# Designing a minibinder for a bacterial nucleoid-associated protein

Target, a bacterial nucleoid-associated protein: MFDQLKKMAELKKIQDSFKKELITIEKNGVRVVMNGNFEVQEINLNESLSKEVQEKILIQCLNEAKDNIQKTLAKNLMSSGFSF

Starting binder: GEKEFRELVKNSINLGRVLAEVAEYLARQAKPEYRPAFRKLRREAIRTVKKVRRVGKKPATPESAKEVKNLAIRLLDIRKEMKRVYDADNQ

Structure prediction before any mutation:
Amino acid sequence: MFDQLKKMAELKKIQDSFKKELITIEKNGVRVVMNGNFEVQEINLNESLSKEVQEKILIQCLNEAKDNIQKTLAKNLMSSGFSF
Amino acid sequence: GEKEFRELVKNSINLGRVLAEVAEYLARQAKPEYRPAFRKLRREAIRTVKKVRRVGKKPATPESAKEVKNLAIRLLDIRKEMKRVYDADNQ
Repeated sequence: MFDQLKKMAELKKIQDSFKKELITIEKNGVRVVMNGNFEVQEINLNESLSKEVQEKILIQCLNEAKDNIQKTLAKNLMSSGFSF
Repeated sequence: GEKEFRELVKNSINLGRVLAEVAEYLARQAKPEYRPAFRKLRREAIRTVKKVRRVGKKPATPESAKEVKNLAIRLLDIRKEMKRVYDADNQ
């Protein structure tokens, strides 16, 4: 019982830390915000750009945000300082 | 209770999905001899998430809550094993 309660508290602390991680990528007025659960929080488009250019930049922002979140979470989860 | 059960299911799914993404990243960075271990851990995380989703469709009972708790502990163990492989890869 006590061991399971400790494990459930550990799970909650991990989830809280994921939600606090935010990455913002902005390129030519196109902006994407992604959190540590890989959930897209915000997209802002630049209407002065053609549809094709906006789509290309948005893909770049989304992929870069994912890469940055993966790297940050790997660092955090593999660090000896990330203990529960 | 029902609220605690739903929260545990959601948190477990999120942890498992994150572990799969981290394992994918670590496999890309790893020395060739450690890549299979990271890919195995990714598959284990994905399989465990599928089980959590299935149990999460059940009513909140002491039995279903115990099932999700055990799956959540398995995900925490996957994280620990991933760190062990990571440390070996980065010696």

All structures and outcomes here are computed, with changes judged by interface scores rather than by experiment.

## Step 1: L19M, R28T, K83Y

Problem: How do L19M and R28T in binder helix 1 fare with K83Y in helix 3?

Solution: The variant scores far below the starting design, which is kept. T28 loses arginine's hydrogen bond to target Q70, and M19 makes no lasting contact. Y83 lies against target L77, G81 and F82 but gives up lysine's hydrogen bond to the target M78 backbone. Either lost bond could matter.

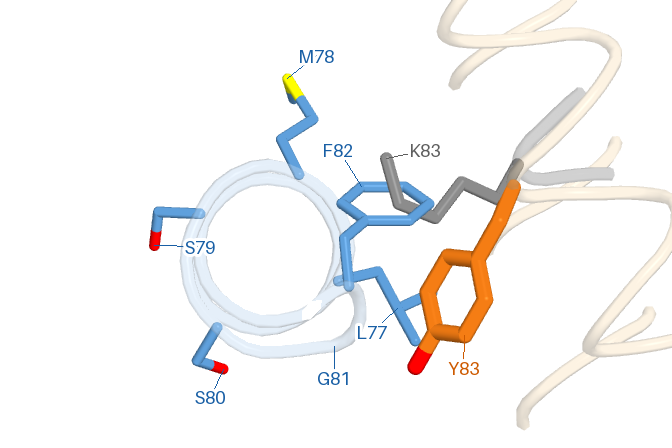
K83Y near target L77, M78 and F82, with the old side chain gray, the new one orange and target residues blue. Dashes in these pictures mark polar contacts in a single prediction; only those that persist from model to model count as bonds in the text.

## Step 2: V22Y, Y25D, I73E

Problem: What happens when the binder takes V22Y, Y25D and I73E?

Solution: It comes out far behind in the prediction and cannot be placed reliably. Previously, V22 met target L73 and A74, Y25 covered target Q70, K71 and A74, and I73 touched target K7. Crowding at 22 or losing the ring at 25 may be responsible.

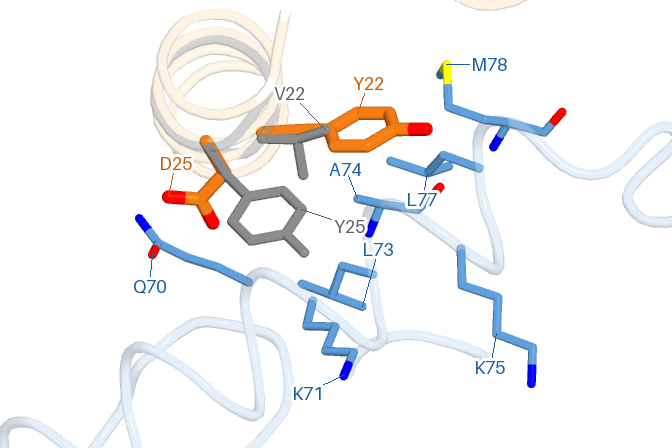
V22Y and Y25D, laid onto the earlier pose, near target Q70, L73 and A74.

## Step 3: L76A, Y86T

Problem: What does shrinking two helix 3 side chains, through L76A and Y86T, do?

Solution: The pair is predicted to improve binding and is carried forward. L76 lay against target K7 and E10, whereas A76 meets target F84, as binder L15 now does too. T86 still touches target M78. Alanine may make room for the target's ring, though neither change is tested alone.

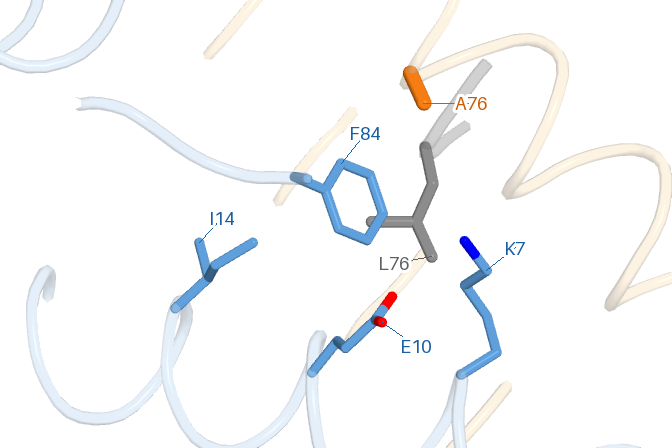
L76A with target K7, E10 and F84.

## Step 4: N11L, R17K, I73D

Problem: With A76 and T86 in place, how do N11L, R17K and I73D fare?

Solution: The variant is superior by the score and becomes the best design so far. N11 touched target Q15, while leucine also reaches target M8, L11 and K12, plausibly burying more nonpolar surface. D73 forms a salt bridge with target K7, which isoleucine only grazed. Binder position 17 stays out of contact. All three changes are kept, with no way to divide the credit.

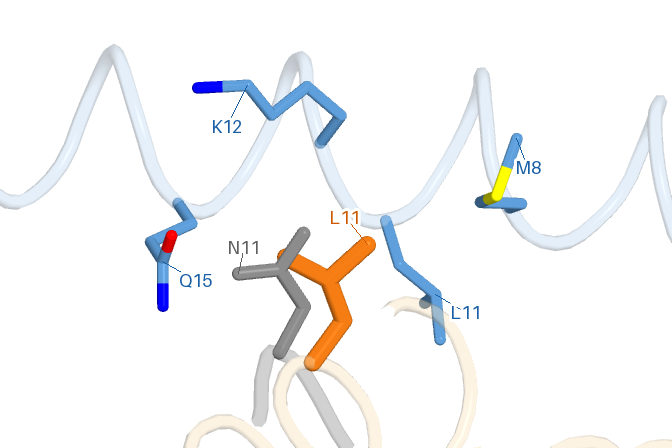
N11L with target M8, L11, K12 and Q15.

## Step 5: Y25W, A65V, A72Q

Problem: What comes of enlarging three binder side chains with Y25W, A65V and A72Q?

Solution: The changes are predicted to impair binding, so the step 4 design stays. W25 keeps tyrosine's partners and hydrogen-bonds to target D67, V65 still touches target Q4, and Q72 adds target L11. However, binder L15 loses target F18, and E4 and L8 also lose contacts, suggesting that bulk disturbs the fit elsewhere.

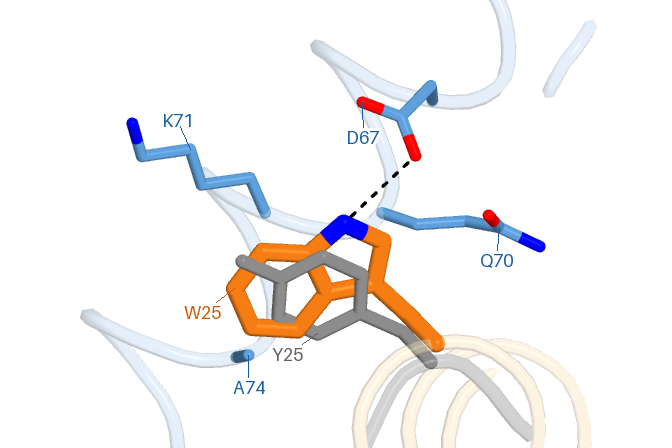
Y25W with target D67, Q70, K71 and A74.

## Step 6: L11Y, S12F, E21N

Problem: How does binder helix 1 respond to L11Y, S12F and E21N?

Solution: The variant is far inferior by the score. Y11 loses leucine's contact with target M8, although F12 gains a hold on target L11. N21 still hydrogen-bonds to target Q70 but lacks the charge to pair with target K66. Binder E24 takes over that salt bridge without rescuing the design.

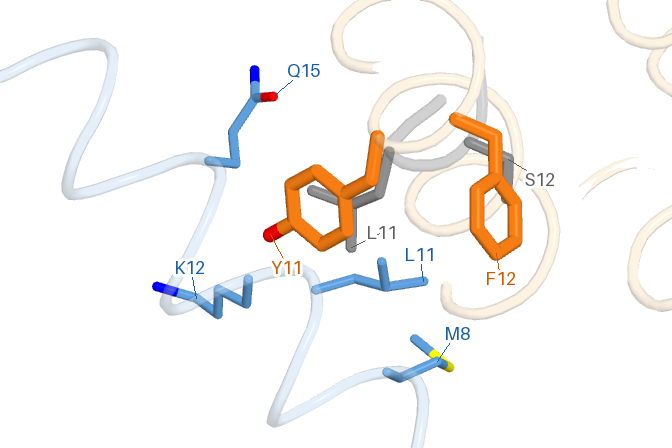
L11Y and S12F with target M8, L11, K12 and Q15.

## Step 7: L11S, T86G

Problem: What follows from trimming the binder with L11S and T86G?

Solution: This pair is predicted to destabilize the complex. S11 hydrogen-bonds to target Q15 but no longer reaches target M8 or K12, probably a poor trade for leucine's nonpolar bulk. G86, like threonine, only brushes target M78, though glycine may also loosen the helix.

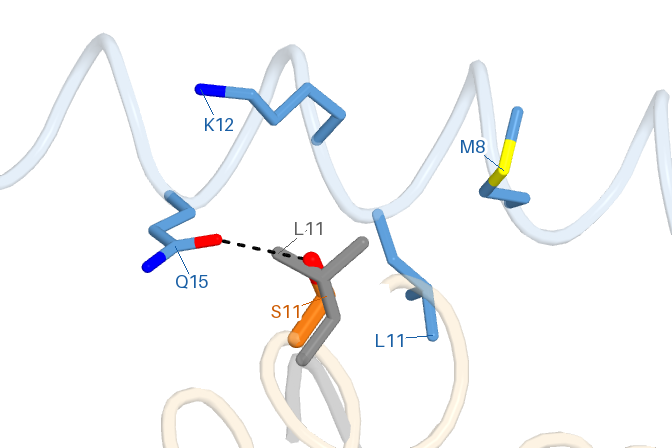
L11S with target M8, L11, K12 and Q15.

## Step 8: L11E, K83I

Problem: What if L11E adds a charge to helix 1 and K83I removes one from helix 3?

Solution: The design scores far below the best design so far, and the binder shifts position. E11 meets target M8, A9 and K12 but leaves target L11 and Q15. I83 keeps target M78 and loses S80. A carboxylate probably suits leucine's largely nonpolar site poorly.

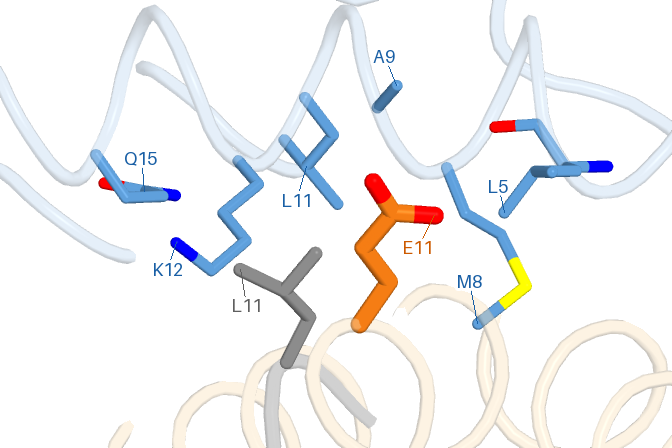
L11E with target M8, A9, L11, K12 and Q15.

## Step 9: F5Y, E7W, Y25D

Problem: How do F5Y, E7W and Y25D, all in binder helix 1, fare?

Solution: They come out far behind in the prediction, with no dependable binding arrangement. F5 had no regular partner, E7 touched target M8, and Y25 covered target Q70, K71 and A74. Y25D is shared with step 2, which casts suspicion on the short, charged aspartate without isolating it.

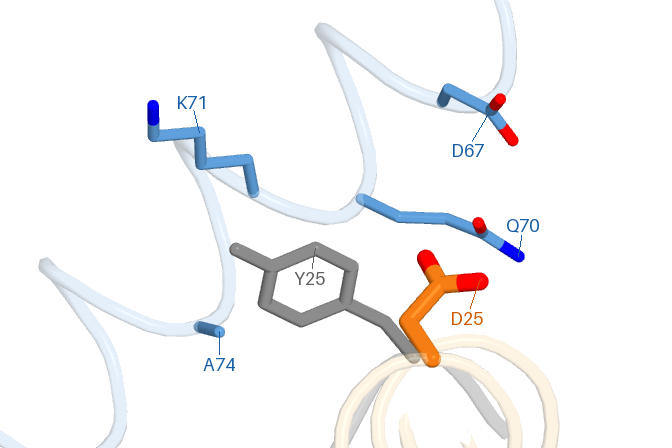
Y25D, laid onto the earlier pose, near target Q70, K71 and A74.

## Step 10: E4F, L8M, L15F

Problem: What do the nonpolar replacements E4F, L8M and L15F do in helix 1?

Solution: The variant scores about level with the best design so far, which stays. F4 adds target Q4, and M8 keeps leucine's partners. F15 retains target F18 and F84 and adds L11 and I14. Losses elsewhere, including binder L75 against target F84, may offset the gains.

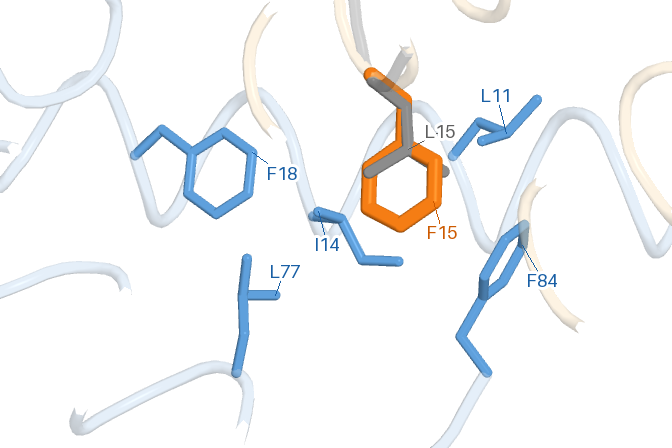
L15F with target L11, I14, F18 and F84.

## Step 11: L15Q, E21R, D73E

Problem: How does the binder fare with L15Q, E21R and D73E?

Solution: These changes are predicted to impair binding greatly. Polar Q15 gives up leucine's contacts with target F18 and F84. R21 loses the salt bridge to target K66 and a hydrogen bond to target Q70. E73, though still acidic, no longer pairs with target K7. Any of these could contribute.

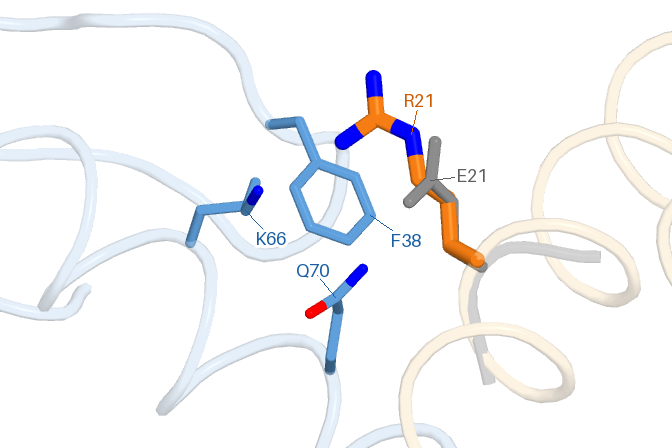
E21R with target F38, K66 and Q70.

## Step 12: L15G, E21R

Problem: What happens when E21R accompanies L15G, leaving binder D73 alone?

Solution: The result is again far inferior by the score, so a large drop does not require D73E. G15 has no side chain to lay against target F18 and F84. R21 again forfeits the salt bridge, and its positive charge probably sits badly near target K66.

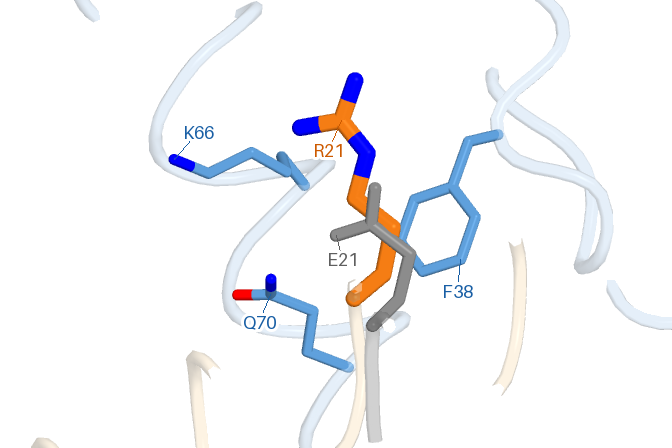
E21R with target F38, K66 and Q70.

## Step 13: E21T, R79I

Problem: What is the effect of removing two binder charges with E21T and R79I?

Solution: The variant comes out behind in the prediction. T21 keeps target F38 and Q70 but loses the K66 salt bridge. R79 hydrogen-bonded to the backbone of target L77, S79 and F82. Isoleucine's side chain cannot donate such bonds and retains only target F84.

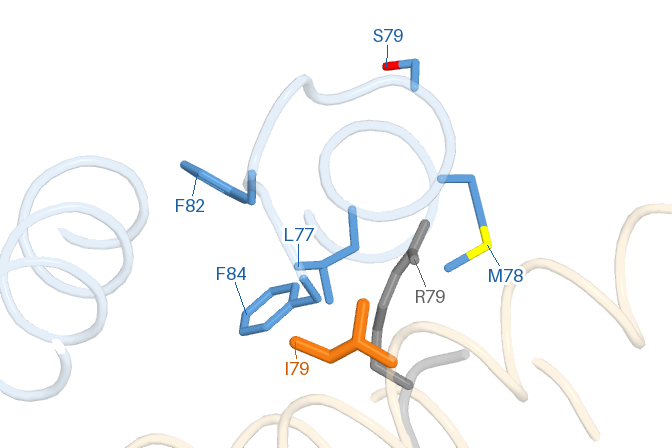
R79I with target L77, S79, F82 and F84.

## Step 14: E4N, V18Y, V22M

Problem: How does helix 1 fare with E4N and the larger side chains of V18Y and V22M?

Solution: The set is predicted to destabilize the complex greatly. N4 only skims target L5 and M8, while M22 keeps valine's partners. Y18 adds target Q15 and a hydrogen bond to target N37, but binder N14 loses its own bond there and L15 loses target F18. The ring may displace its neighbours.

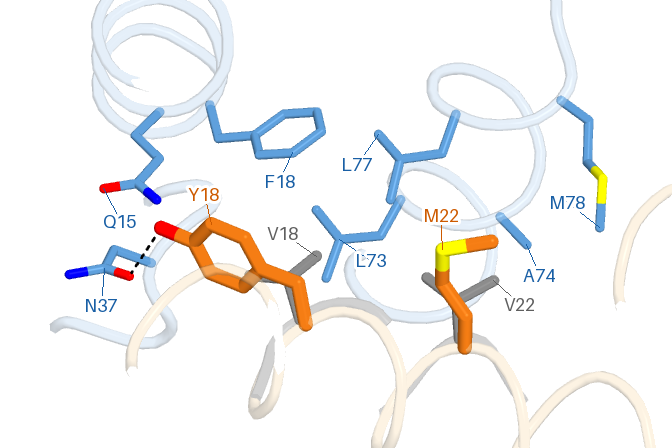
V18Y and V22M with target F18, N37, L73 and L77.

## Step 15: V18N, A76M

Problem: What comes of a polar V18N in helix 1 and a longer A76M in helix 3?

Solution: The pair scores below the best design so far. N18 keeps target F18, adds F38 and hydrogen-bonds to N37. M76 reaches target E10, L11 and I14, but binder positions 15, 75 and 76 all lose target F84. This fits the idea that a small residue at 76 leaves room for that ring.

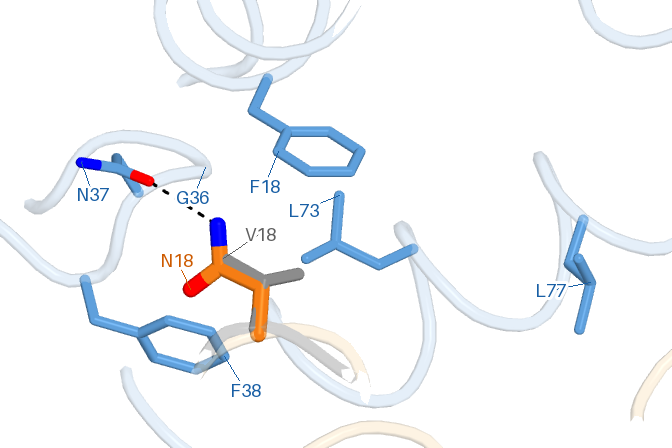
V18N with target F18, N37 and F38.

## Step 16: Y25M, A65L, D73N

Problem: How does the binder respond to Y25M, A65L and D73N?

Solution: It comes out far behind in the prediction and sits differently on the target. M25 keeps target Q70 but loses K71 and A74, perhaps for want of a broad ring. L65 leaves target Q4, and neutral N73 loses the salt bridge to target K7.

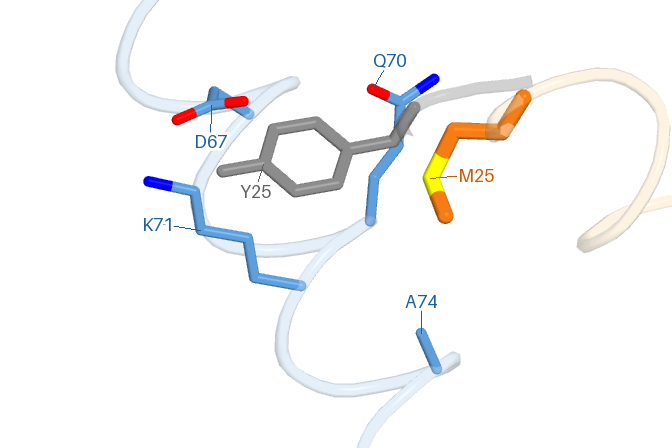
Y25M with target Q70, K71 and A74.

## Step 17: F5A, A72V, D73L

Problem: What happens with F5A in helix 1 and A72V and D73L in helix 3?

Solution: Predicted binding is essentially unchanged, and the step 4 design stays. A5 only brushes target Q4, and V72 adds target L11. L73 loses the salt bridge to target K7, while binder K69 forms one with target D3. The D73 bridge thus seems dispensable, at least alongside these gains.

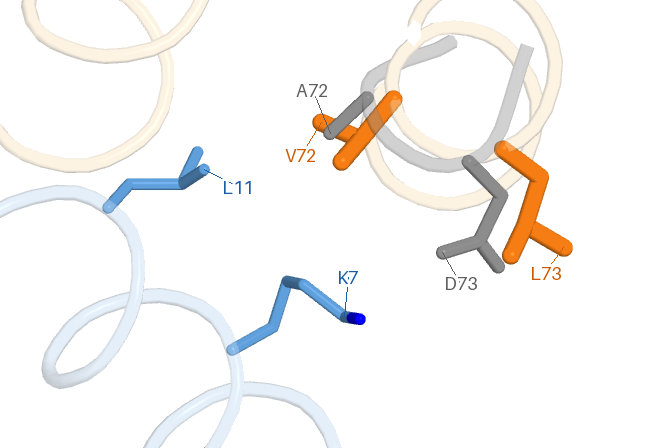
A72V and D73L with target K7 and L11.

## Step 18: V18W, R28S, K69W

Problem: How do two binder tryptophans, V18W and K69W, fare with R28S?

Solution: The variant scores far below the best design so far. W18 spreads onto target I14, Q15, N37 and L73, and W69 adds target M8. However, S28 loses arginine's salt bridge to target D67 and hydrogen bond to Q70, and binder E4 and L8 lose contacts. Crowding, the lost bonds or both may be responsible.

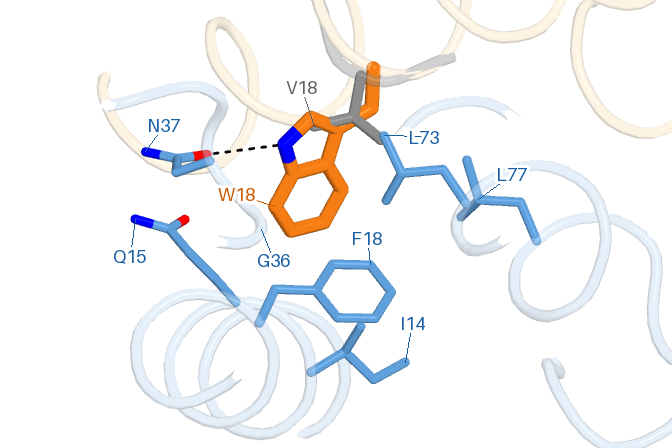
V18W with target I14, Q15, F18, N37 and L73.

## Step 19: S12D, E21G

Problem: What do S12D and E21G do in binder helix 1?

Solution: They are predicted to impair binding. D12, like serine, only grazes target L11. G21 loses glutamate's contact with target F38, salt bridge to K66 and hydrogen bonds to Q70, making it the likelier cause.

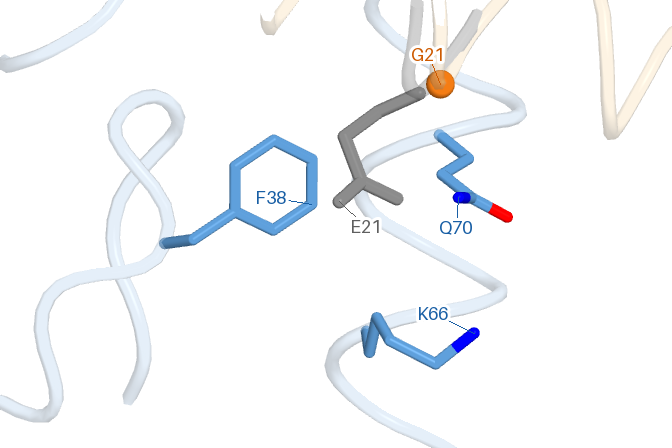
E21G with target F38, K66 and Q70.

## The best design

The step 4 design, carrying N11L, R17K, I73D, L76A and Y86T, is best overall and scores above the start.

Final binder: GEKEFRELVKLSINLGKVLAEVAEYLARQAKPEYRPAFRKLRREAIRTVKKVRRVGKKPATPESAKEVKNLADRLADIRKEMKRVTDADNQ

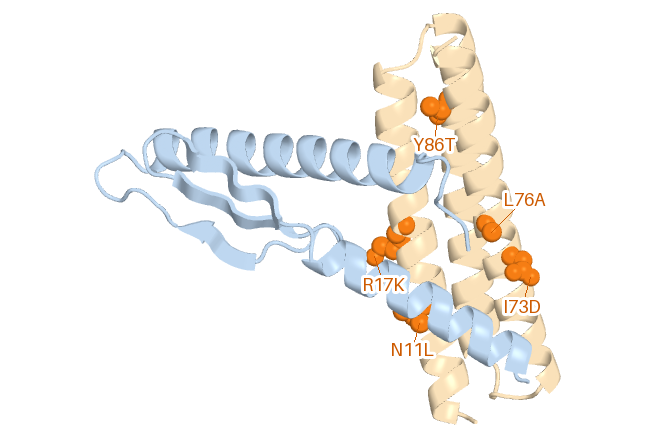
The final complex, with the target pale blue, the binder pale orange and side chains that differ from the start as orange spheres.

## What this target wants from a binder

Because the changes come in groups, preferences at single positions are inferences.

Along binder helix 1, the predictions favor leucine at 11 against target M8, L11, K12 and Q15, and leucine or phenylalanine at 15 against target F18 and F84. They favor compact valines at 18 and 22, facing target F18 and the L73, A74 and L77 patch respectively. Further along, they favor E21 for target K66 and Q70, Y25 across target Q70, K71 and A74, and R28 for target D67 and Q70.

In helix 3, they favor a small residue at 76 beside target F84, R79 to bond with the target backbone, and K83 against target M78 and S80. Aspartate at 73 pairs with target K7, although leucine is tolerated in one combination.

The predictions argue against polar residues at binder 11 and 15, large rings at 18, aspartate at 25, and losing the charges at 21, 28 or 79. Extra contacts from a larger side chain often come at the expense of existing ones.